Q: The target is an archaeal nucleotidyltransferase domain-containing protein, possibly just one domain of it.

Target sequence: MFRGLWDEAVSAFSFRLRQELGNLLLCVVASPREDAQVKGANVLVVLAEDRFELRARVLEVARSVGREVKSITITPFITTAEDEYVIRVFQESWKRGTDA

Starting minibinder: QYLYVDPNAFSSKKQIRAVLRAIRLFIRSSSSDSDEAEELEEMLDDFMKKLSSSTTTIEEALAAFQPFLKRLFQ

Co-folded model of the target and the binder:
């Protein structure tokens, strides 16, 4: 089975983010397709803390990976446990993309 | 690949609940076998109920979370 550019980009994004944030990164969930977006995002990132520096780092990694894996745009939605409602909204929207 | 979870990073039940909601998204988006997806969602729902109990400690929640993650990544 041949991996697409989106698979490559998601793997690189998750790997780099884990390296840079360590235990501050709780979870990364990527859409199965680049164009399957919720509120303009195709990746959900859950952080342990809501700090501007961490949010900036996530966006910087997304930009960097997107340039390296050309023709791919990673648009992360960044949240913490404080925004349970936002995660629920994400959950309901991506449900439509799975043919369920 | 489409899901990364650090099982050692959690310091509260609220964090575990938030990540469980994200994991449900992964289950629904990655399932090619609807019976397996249903089973995983039932396990997730059962775990969510345990987390809702005011008597469940963070230590108990983490201990239950590890087997769930192992099953999910099989």
């Amino acid at each position: 089975m041949f991996r697409g550019l989106w698979d490559e980009a998601v793997s690189a994004f998750s790997f780099r983010l884990r390296q840079e944030l360590g235990n501050l990164l709780l979870c990364v969930v990527a859409s199965p397709r680049e164009d399957a977006q919720v509120k303009g995002a195709n990746v959900l990132v859950v952080l342990a803390e809501d700090r501007f520096e961490l949010r900036a780092r996530v966006l910087e990694v997304a930009r960097s990976v997107g340039r390296e894996v050309k023709s791919i745009t990673i648009t992360p939605f960044i949240t913490t446990a404080e925004d349970e409602y936002v995660i629920r909204v994400f959950q309901e929207s991506w449900k439509r993309g799975t043919d369920a | 690949q489409y899901l990364y979870v650090d099982p050692n990073a959690f310091s509260s039940k609220k964090q575990i609940r938030a990540v469980l909601r994200a994991i449900r998204l992964f289950i629904r988006s990655s399932s090619s076998d609807s019976d397996e997806a249903e089973e995983l969602e039932e396990m997730l729902d059962d775990f969510m109920k345990k987390l809702s109990s005011s008597t469940t400690t963070i230590e108990e929640a983490l201990a239950a979370f590890q087997p769930f993650l192992k099953r999910l990544f099989q």

A: All structures and outcomes here are computed rather than measured, so real binding may differ.

Q: In the first trial, is Ser29Asn on the binder a help, a hindrance, or neither?

A: A help, by prediction. Ser29, in the binder's first helix, only grazes the target's Pro32 and Thr98. Asparagine rests against the target's Trp94, probably because its longer side chain reaches the broad ring. This becomes the template, the best design so far.

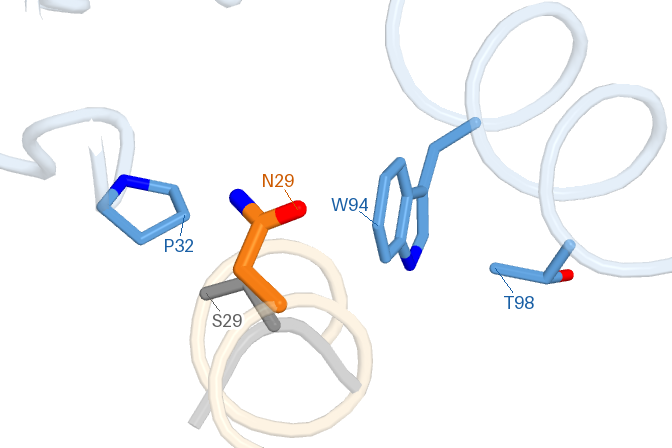
Ser29Asn near the target's Pro32, Trp94 and Thr98, with the old side chain gray, the new one orange and target residues blue. Dashes in these pictures mark polar contacts in a single prediction; a bond that most other predictions lack is treated as absent in the text.

Q: What does Ala22Arg+Asn29Asp do to affinity?

A: It reduces predicted affinity sharply, leaving no reliable bound arrangement. The binder's Ala22 lightly touches the target's Cys27, Val29 and Leu44, a greasy spot that may not accommodate arginine. Aspartate also puts a charge where the binder meets the target's Trp94, so either mutation could be responsible.

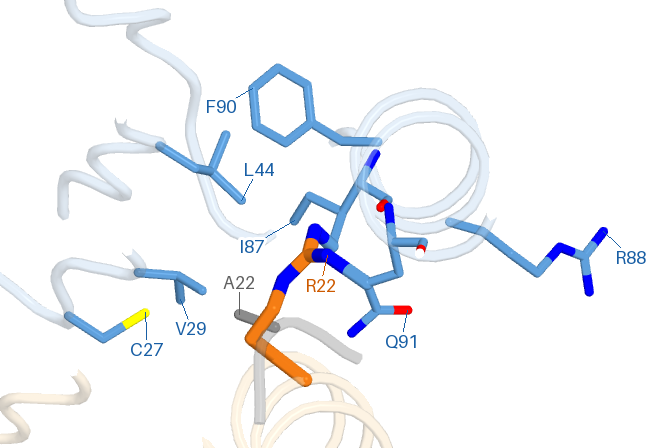
Ala22Arg with the target's Cys27, Val29, Leu44 and Phe90.

Q: Is Arg17Lys+Arg24Leu worth it?

A: Probably not; binding is predicted to fall steeply. Neither binder arginine has a steady target contact in the template. Lysine adds none, while leucine meets the target's Phe90. The contacts don't explain the loss.

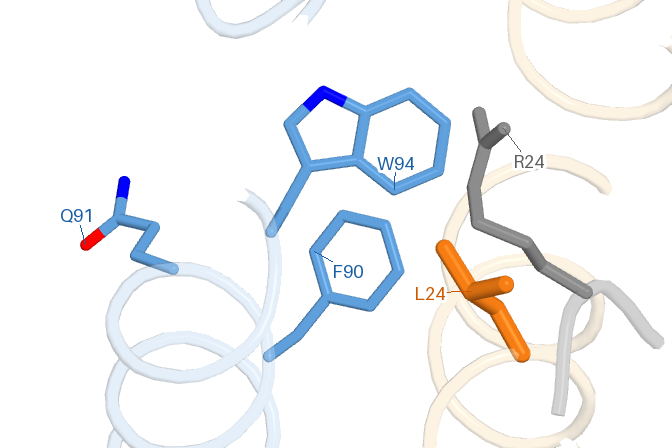
Arg24Leu with the target's Phe90, Gln91 and Trp94.

Q: Would Phe10Met+Arg21Leu strengthen the binder's grip?

A: Yes, the modelled grip strengthens, and both mutations carry forward. Methionine keeps phenylalanine's loop contact with the target's Leu26. Leucine keeps arginine's contact with the target's Ile87, adds Arg88, and hydrogen-bonds through its backbone to Gln91. Removing a positive charge near the target's Arg88 may help, though neither mutation is tested alone. The binder's Gln15, Arg24 and Leu25 also gain contacts.

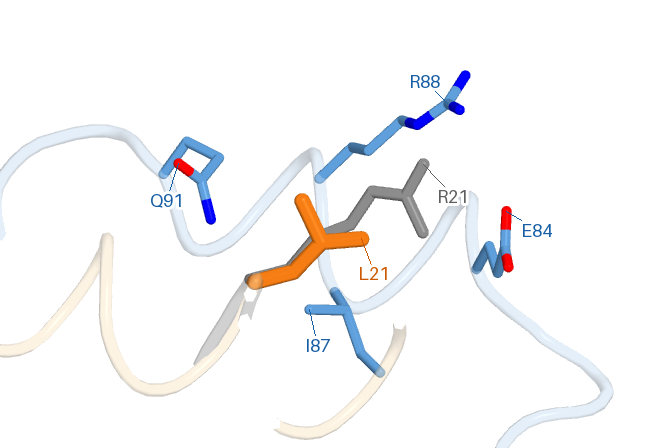
Arg21Leu with the target's Glu84, Ile87, Arg88 and Gln91.

Q: Can Asp6Asn+Phe47Val out-bind the template?

A: It is predicted to, and it becomes the new template. The binder's Asp6, in a loop, has just a backbone hydrogen bond with the target's Leu26. Asparagine keeps that, nestles against Leu26, and adds hydrogen bonds to the target's Asn23 and Leu25 backbone. Its amide can donate hydrogen bonds where aspartate cannot, which may outweigh contacts lost at binder residues 10, 15 and 24. Position 47, in the second helix, stays off the target, but could contribute indirectly.

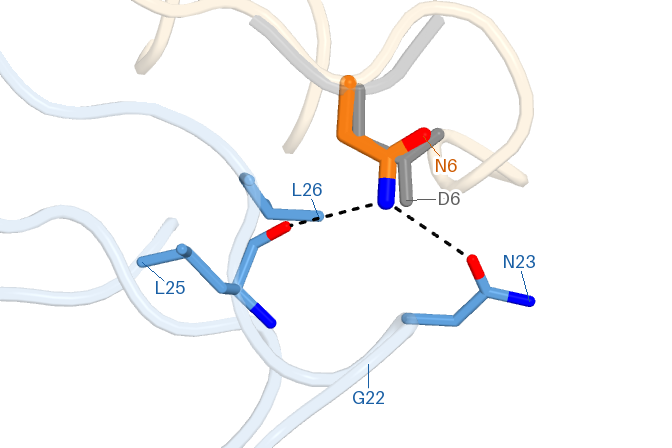
Asp6Asn with the target's Gly22, Asn23, Leu25 and Leu26.

Q: Rate Ala18Gly+Arg28Leu: helps, hurts, or neutral?

A: It hurts predicted binding. The binder's Ala18 sits against the target's Ala81, which glycine hardly reaches, and the salt bridge from binder Lys14 to target Glu82 disappears. Glycine may also loosen the helix. Position 28 has no steady contact either way.

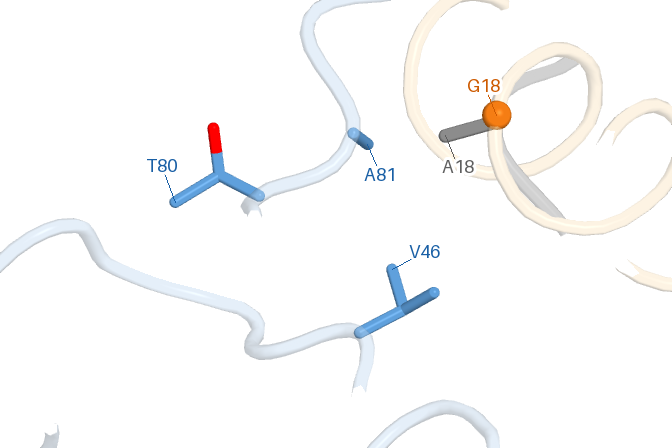
Ala18Gly with the target's Val46, Thr80 and Ala81.

Q: What is your verdict on Gln1Ser+Leu3Ile+Ser32Leu?

A: A predicted help, so all three enter the template. Serine keeps glutamine's contact with the target's Pro32. In the binder's first strand, Leu3 only brushes the target's Cys27, Val28 and Val29, whereas isoleucine settles on Val29. Its branched shape suits strands, a plausible but unisolated source of the gain. Loop position 32 holds no contact before or after.

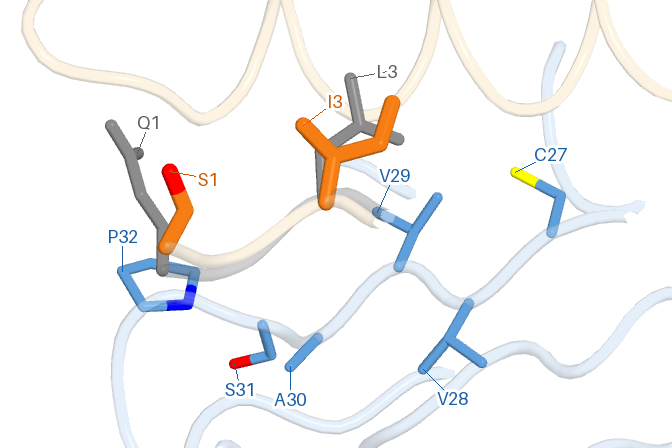
Gln1Ser+Leu3Ile with the target's Cys27 through Pro32.

Q: How does Leu21Phe+Arg28Lys affect affinity?

A: It lowers computed affinity. In this template the binder's Leu21 lies against the target's Val86, Ile87 and Phe90. Phenylalanine retains only Ile87, suggesting that a flat ring fits this helical patch less well. Position 28 again makes no lasting contact.

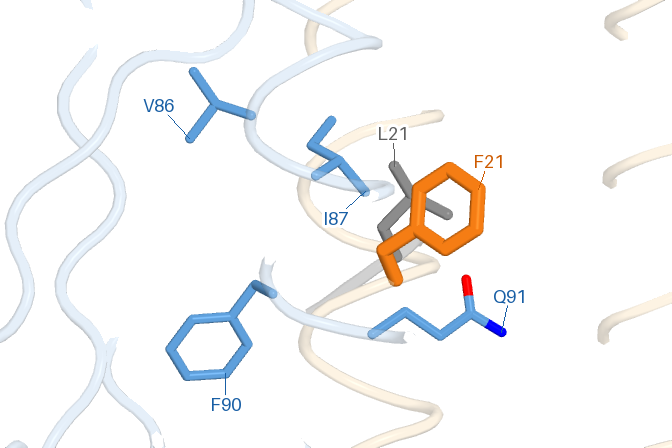
Leu21Phe with the target's Val86, Ile87, Phe90 and Gln91.

Q: Is Leu25Trp worth making?

A: Probably not; weaker binding is expected. The binder's Leu25 touches the target's Phe90 and Trp94. Tryptophan keeps Trp94 and reaches Val29, Ala30, Ser31 and Val38, but gives up Phe90. The binder's Phe26 also meets the target's Val29. Leucine's fit against both rings may matter more than wider coverage.

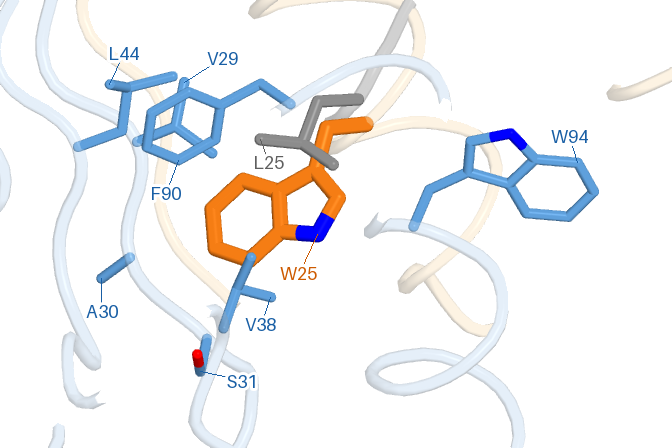
Leu25Trp with the target's Val29, Ser31, Val38, Phe90 and Trp94.

Q: Would Ser1Phe tighten the grip?

A: No, the predicted grip is far weaker. The binder's terminal serine touches only the target's Pro32, while phenylalanine spreads across Val29 through Pro32 and onto Trp94. Binder Arg24 also gains target Gln91. These added contacts don't account for the drop.

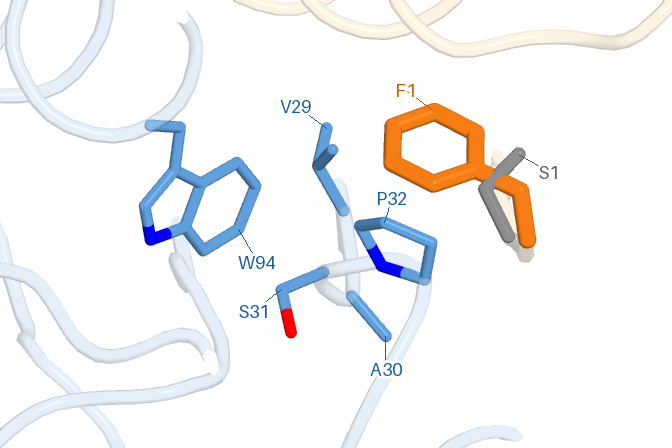
Ser1Phe with the target's Val29, Ala30, Ser31, Pro32 and Trp94.

Q: Can Ser1Ala+Ala9Glu+Leu21Ala beat the template?

A: No, it falls far short in the prediction. Binder positions 1 and 9 still touch the target's Pro32 and Asn23, respectively. Alanine at 21 loses the target's Val86 and Ile87, keeping only Phe90. The binder's Asn6 also loses its bond to Asn23, and its Lys14 the salt bridge. Lost hydrophobic packing is one likely cause among several.

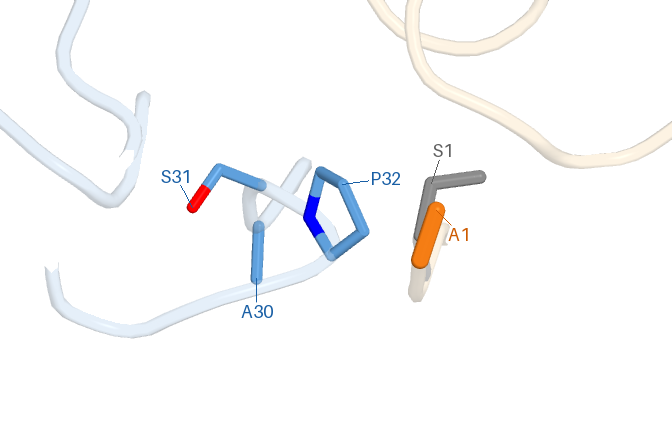
Ser1Ala with the target's Ala30, Ser31 and Pro32.

Q: Does Tyr4Trp+Ala18Glu help, hurt, or do neither?

A: It hurts modelled binding badly. The binder's Tyr4 lies on the target's Arg18, Leu25 and Val28; tryptophan keeps the backbone bond to Val28 but loses the packing there. Glutamate still touches the target's Ala81, but brings negative charge near Glu82, perhaps explaining why binder Lys14 again loses its salt bridge. Binder Asn29 also leaves target Trp94.

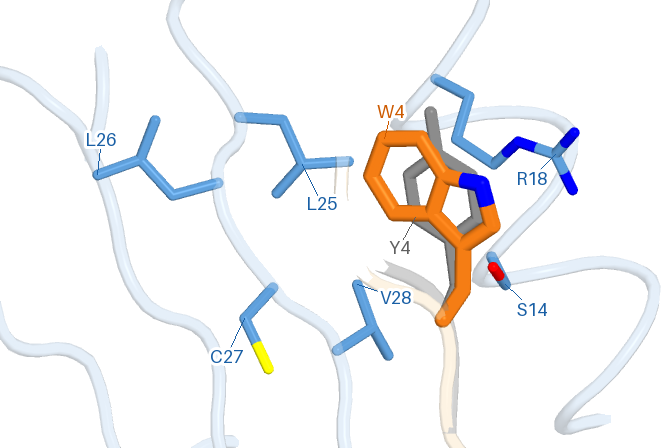
Tyr4Trp with the target's Arg18, Leu25 and Val28.

Q: Is Ile27Trp a help or a hindrance?

A: A large predicted hindrance. Neither side chain steadily touches the target, yet binder Asn29 loses target Trp94. The bulky ring may disturb the binder's own packing and shift its first helix.

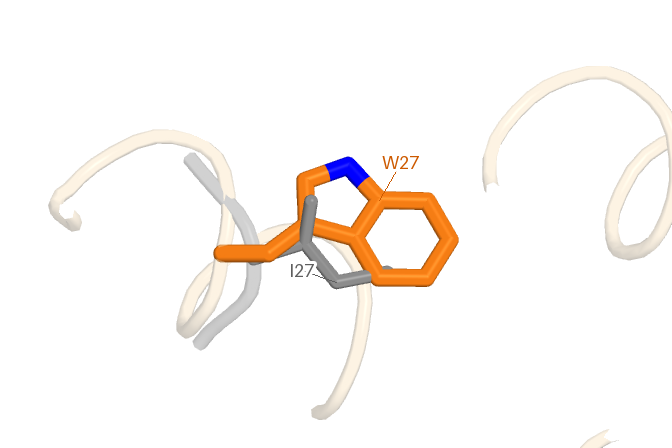
Ile27Trp, with no target residue close enough to draw.

Q: What happens to affinity with Asn6Gln+Leu25Tyr+Phe26His?

A: Predicted affinity falls. Glutamine still bonds to the target's Asn23 and Leu26, but trades the Leu25 backbone for that of Gly22 and stops packing against Leu26. Tyrosine keeps the target's Phe90, reaches Val29 and Val38, and hydrogen-bonds to Ser31, but loses Trp94. Like tryptophan, it holds only one of leucine's two partners. Binder position 26 just skims target Val29 either way.

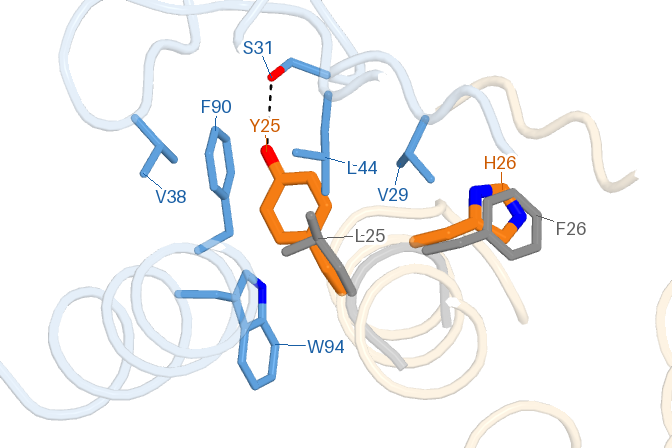
Leu25Tyr+Phe26His with the target's Val29, Ser31, Val38, Phe90 and Trp94.

Q: Would Ser1Leu be worthwhile?

A: Probably not; a large loss of binding is predicted. Leucine keeps serine's contact with the target's Pro32 and adds Ser31. Together with phenylalanine, this suggests the binder's tip dislikes large hydrophobic groups, though the contacts don't show why.

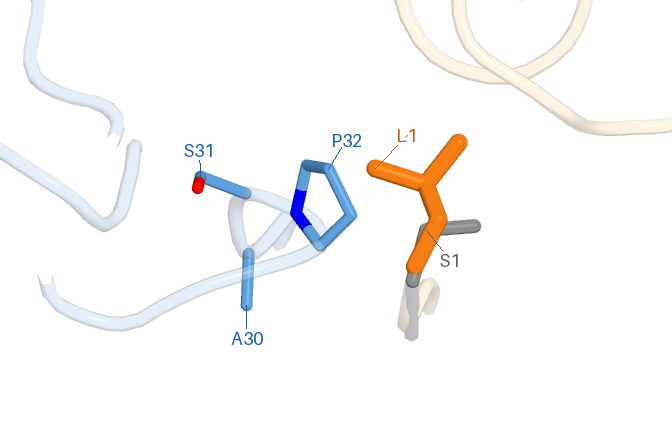
Ser1Leu with the target's Ala30, Ser31 and Pro32.

Q: Would Leu21Lys+Leu25Glu give a firmer hold?

A: No, predicted binding drops heavily, and the binder finds no convincing placement. Its two leucines cover the target's Val86, Ile87, Phe90 and Trp94. Charged replacements would have to shed water to sit there, which is probably too costly.

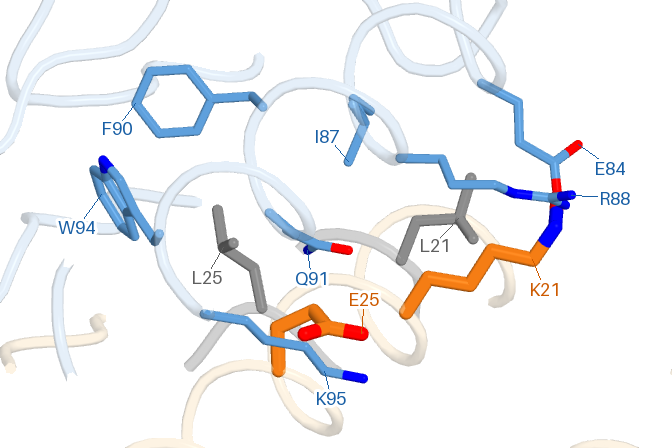
Leu21Lys+Leu25Glu with the target's Ile87, Arg88, Phe90 and Trp94.

Q: Can Tyr2Leu+Leu21Ile outdo the template?

A: No, its computed binding falls short. The binder's Tyr2 touches the target's Val10 and Ser14 and hydrogen-bonds to Ser14. Leucine, lacking the hydroxyl and the reach, keeps only Val10 and the backbone bond to Ala30. Isoleucine retains just Ile87 of Leu21's three target partners. Either loss could matter.

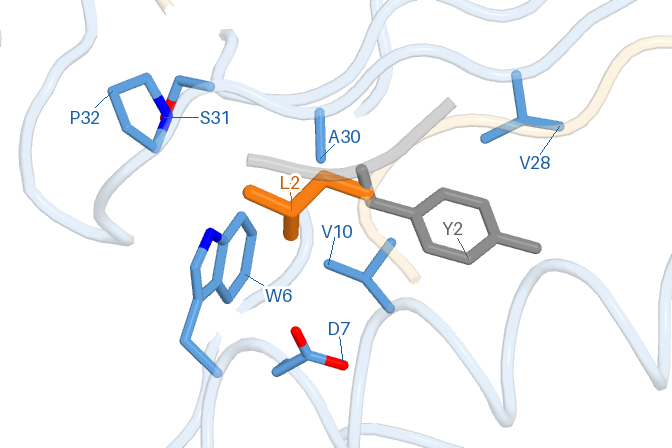
Tyr2Leu with the target's Asp7, Val10, Ala30 and Pro32.

Q: Which design is best overall?

A: The template from the seventh trial, carrying Gln1Ser+Leu3Ile+Asp6Asn+Phe10Met+Arg21Leu+Ser29Asn+Ser32Leu+Phe47Val. It is predicted to bind far better than the start, with a confidently modelled interface.

Final sequence: SYIYVNPNAMSSKKQIRAVLLAIRLFIRNSSLDSDEAEELEEMLDDVMKKLSSSTTTIEEALAAFQPFLKRLFQ

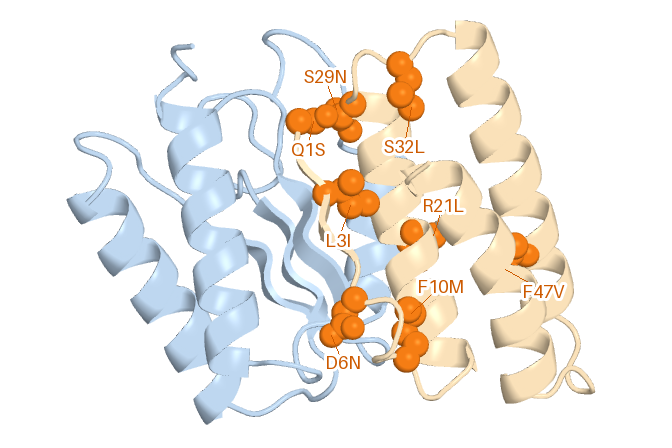
The final complex, with the target pale blue, the binder pale orange and side chains that differ from the start as orange spheres.

Q: What does this target want from a binder?

A: The predictions favor a strand paired with the target's own, with binder positions 2, 4 and 6 making backbone hydrogen bonds to target Ala30, Val28 and Leu26. The preferred side chains are tyrosines at 2 and 4, a branched isoleucine at 3, and a hydrogen-bonding asparagine at 6. The binder's Met10, Gln15 and Val19 gather around the target's Leu26.

Along the binder's first helix, they favor leucines at 21 and 25 against the target's Val86, Ile87, Phe90 and Trp94, with Asn29 also on Trp94. Small alanines suit 18 and 22, and Lys14 pairs with the target's Glu82. Many of these preferences come from combined mutations, so individual credit is uncertain.

They disfavor charges facing the hydrophobic patch, aromatic rings at binder positions 21 and 25, large hydrophobic groups at 1, and tryptophan at 27. Touching more target residues does not by itself improve predicted binding.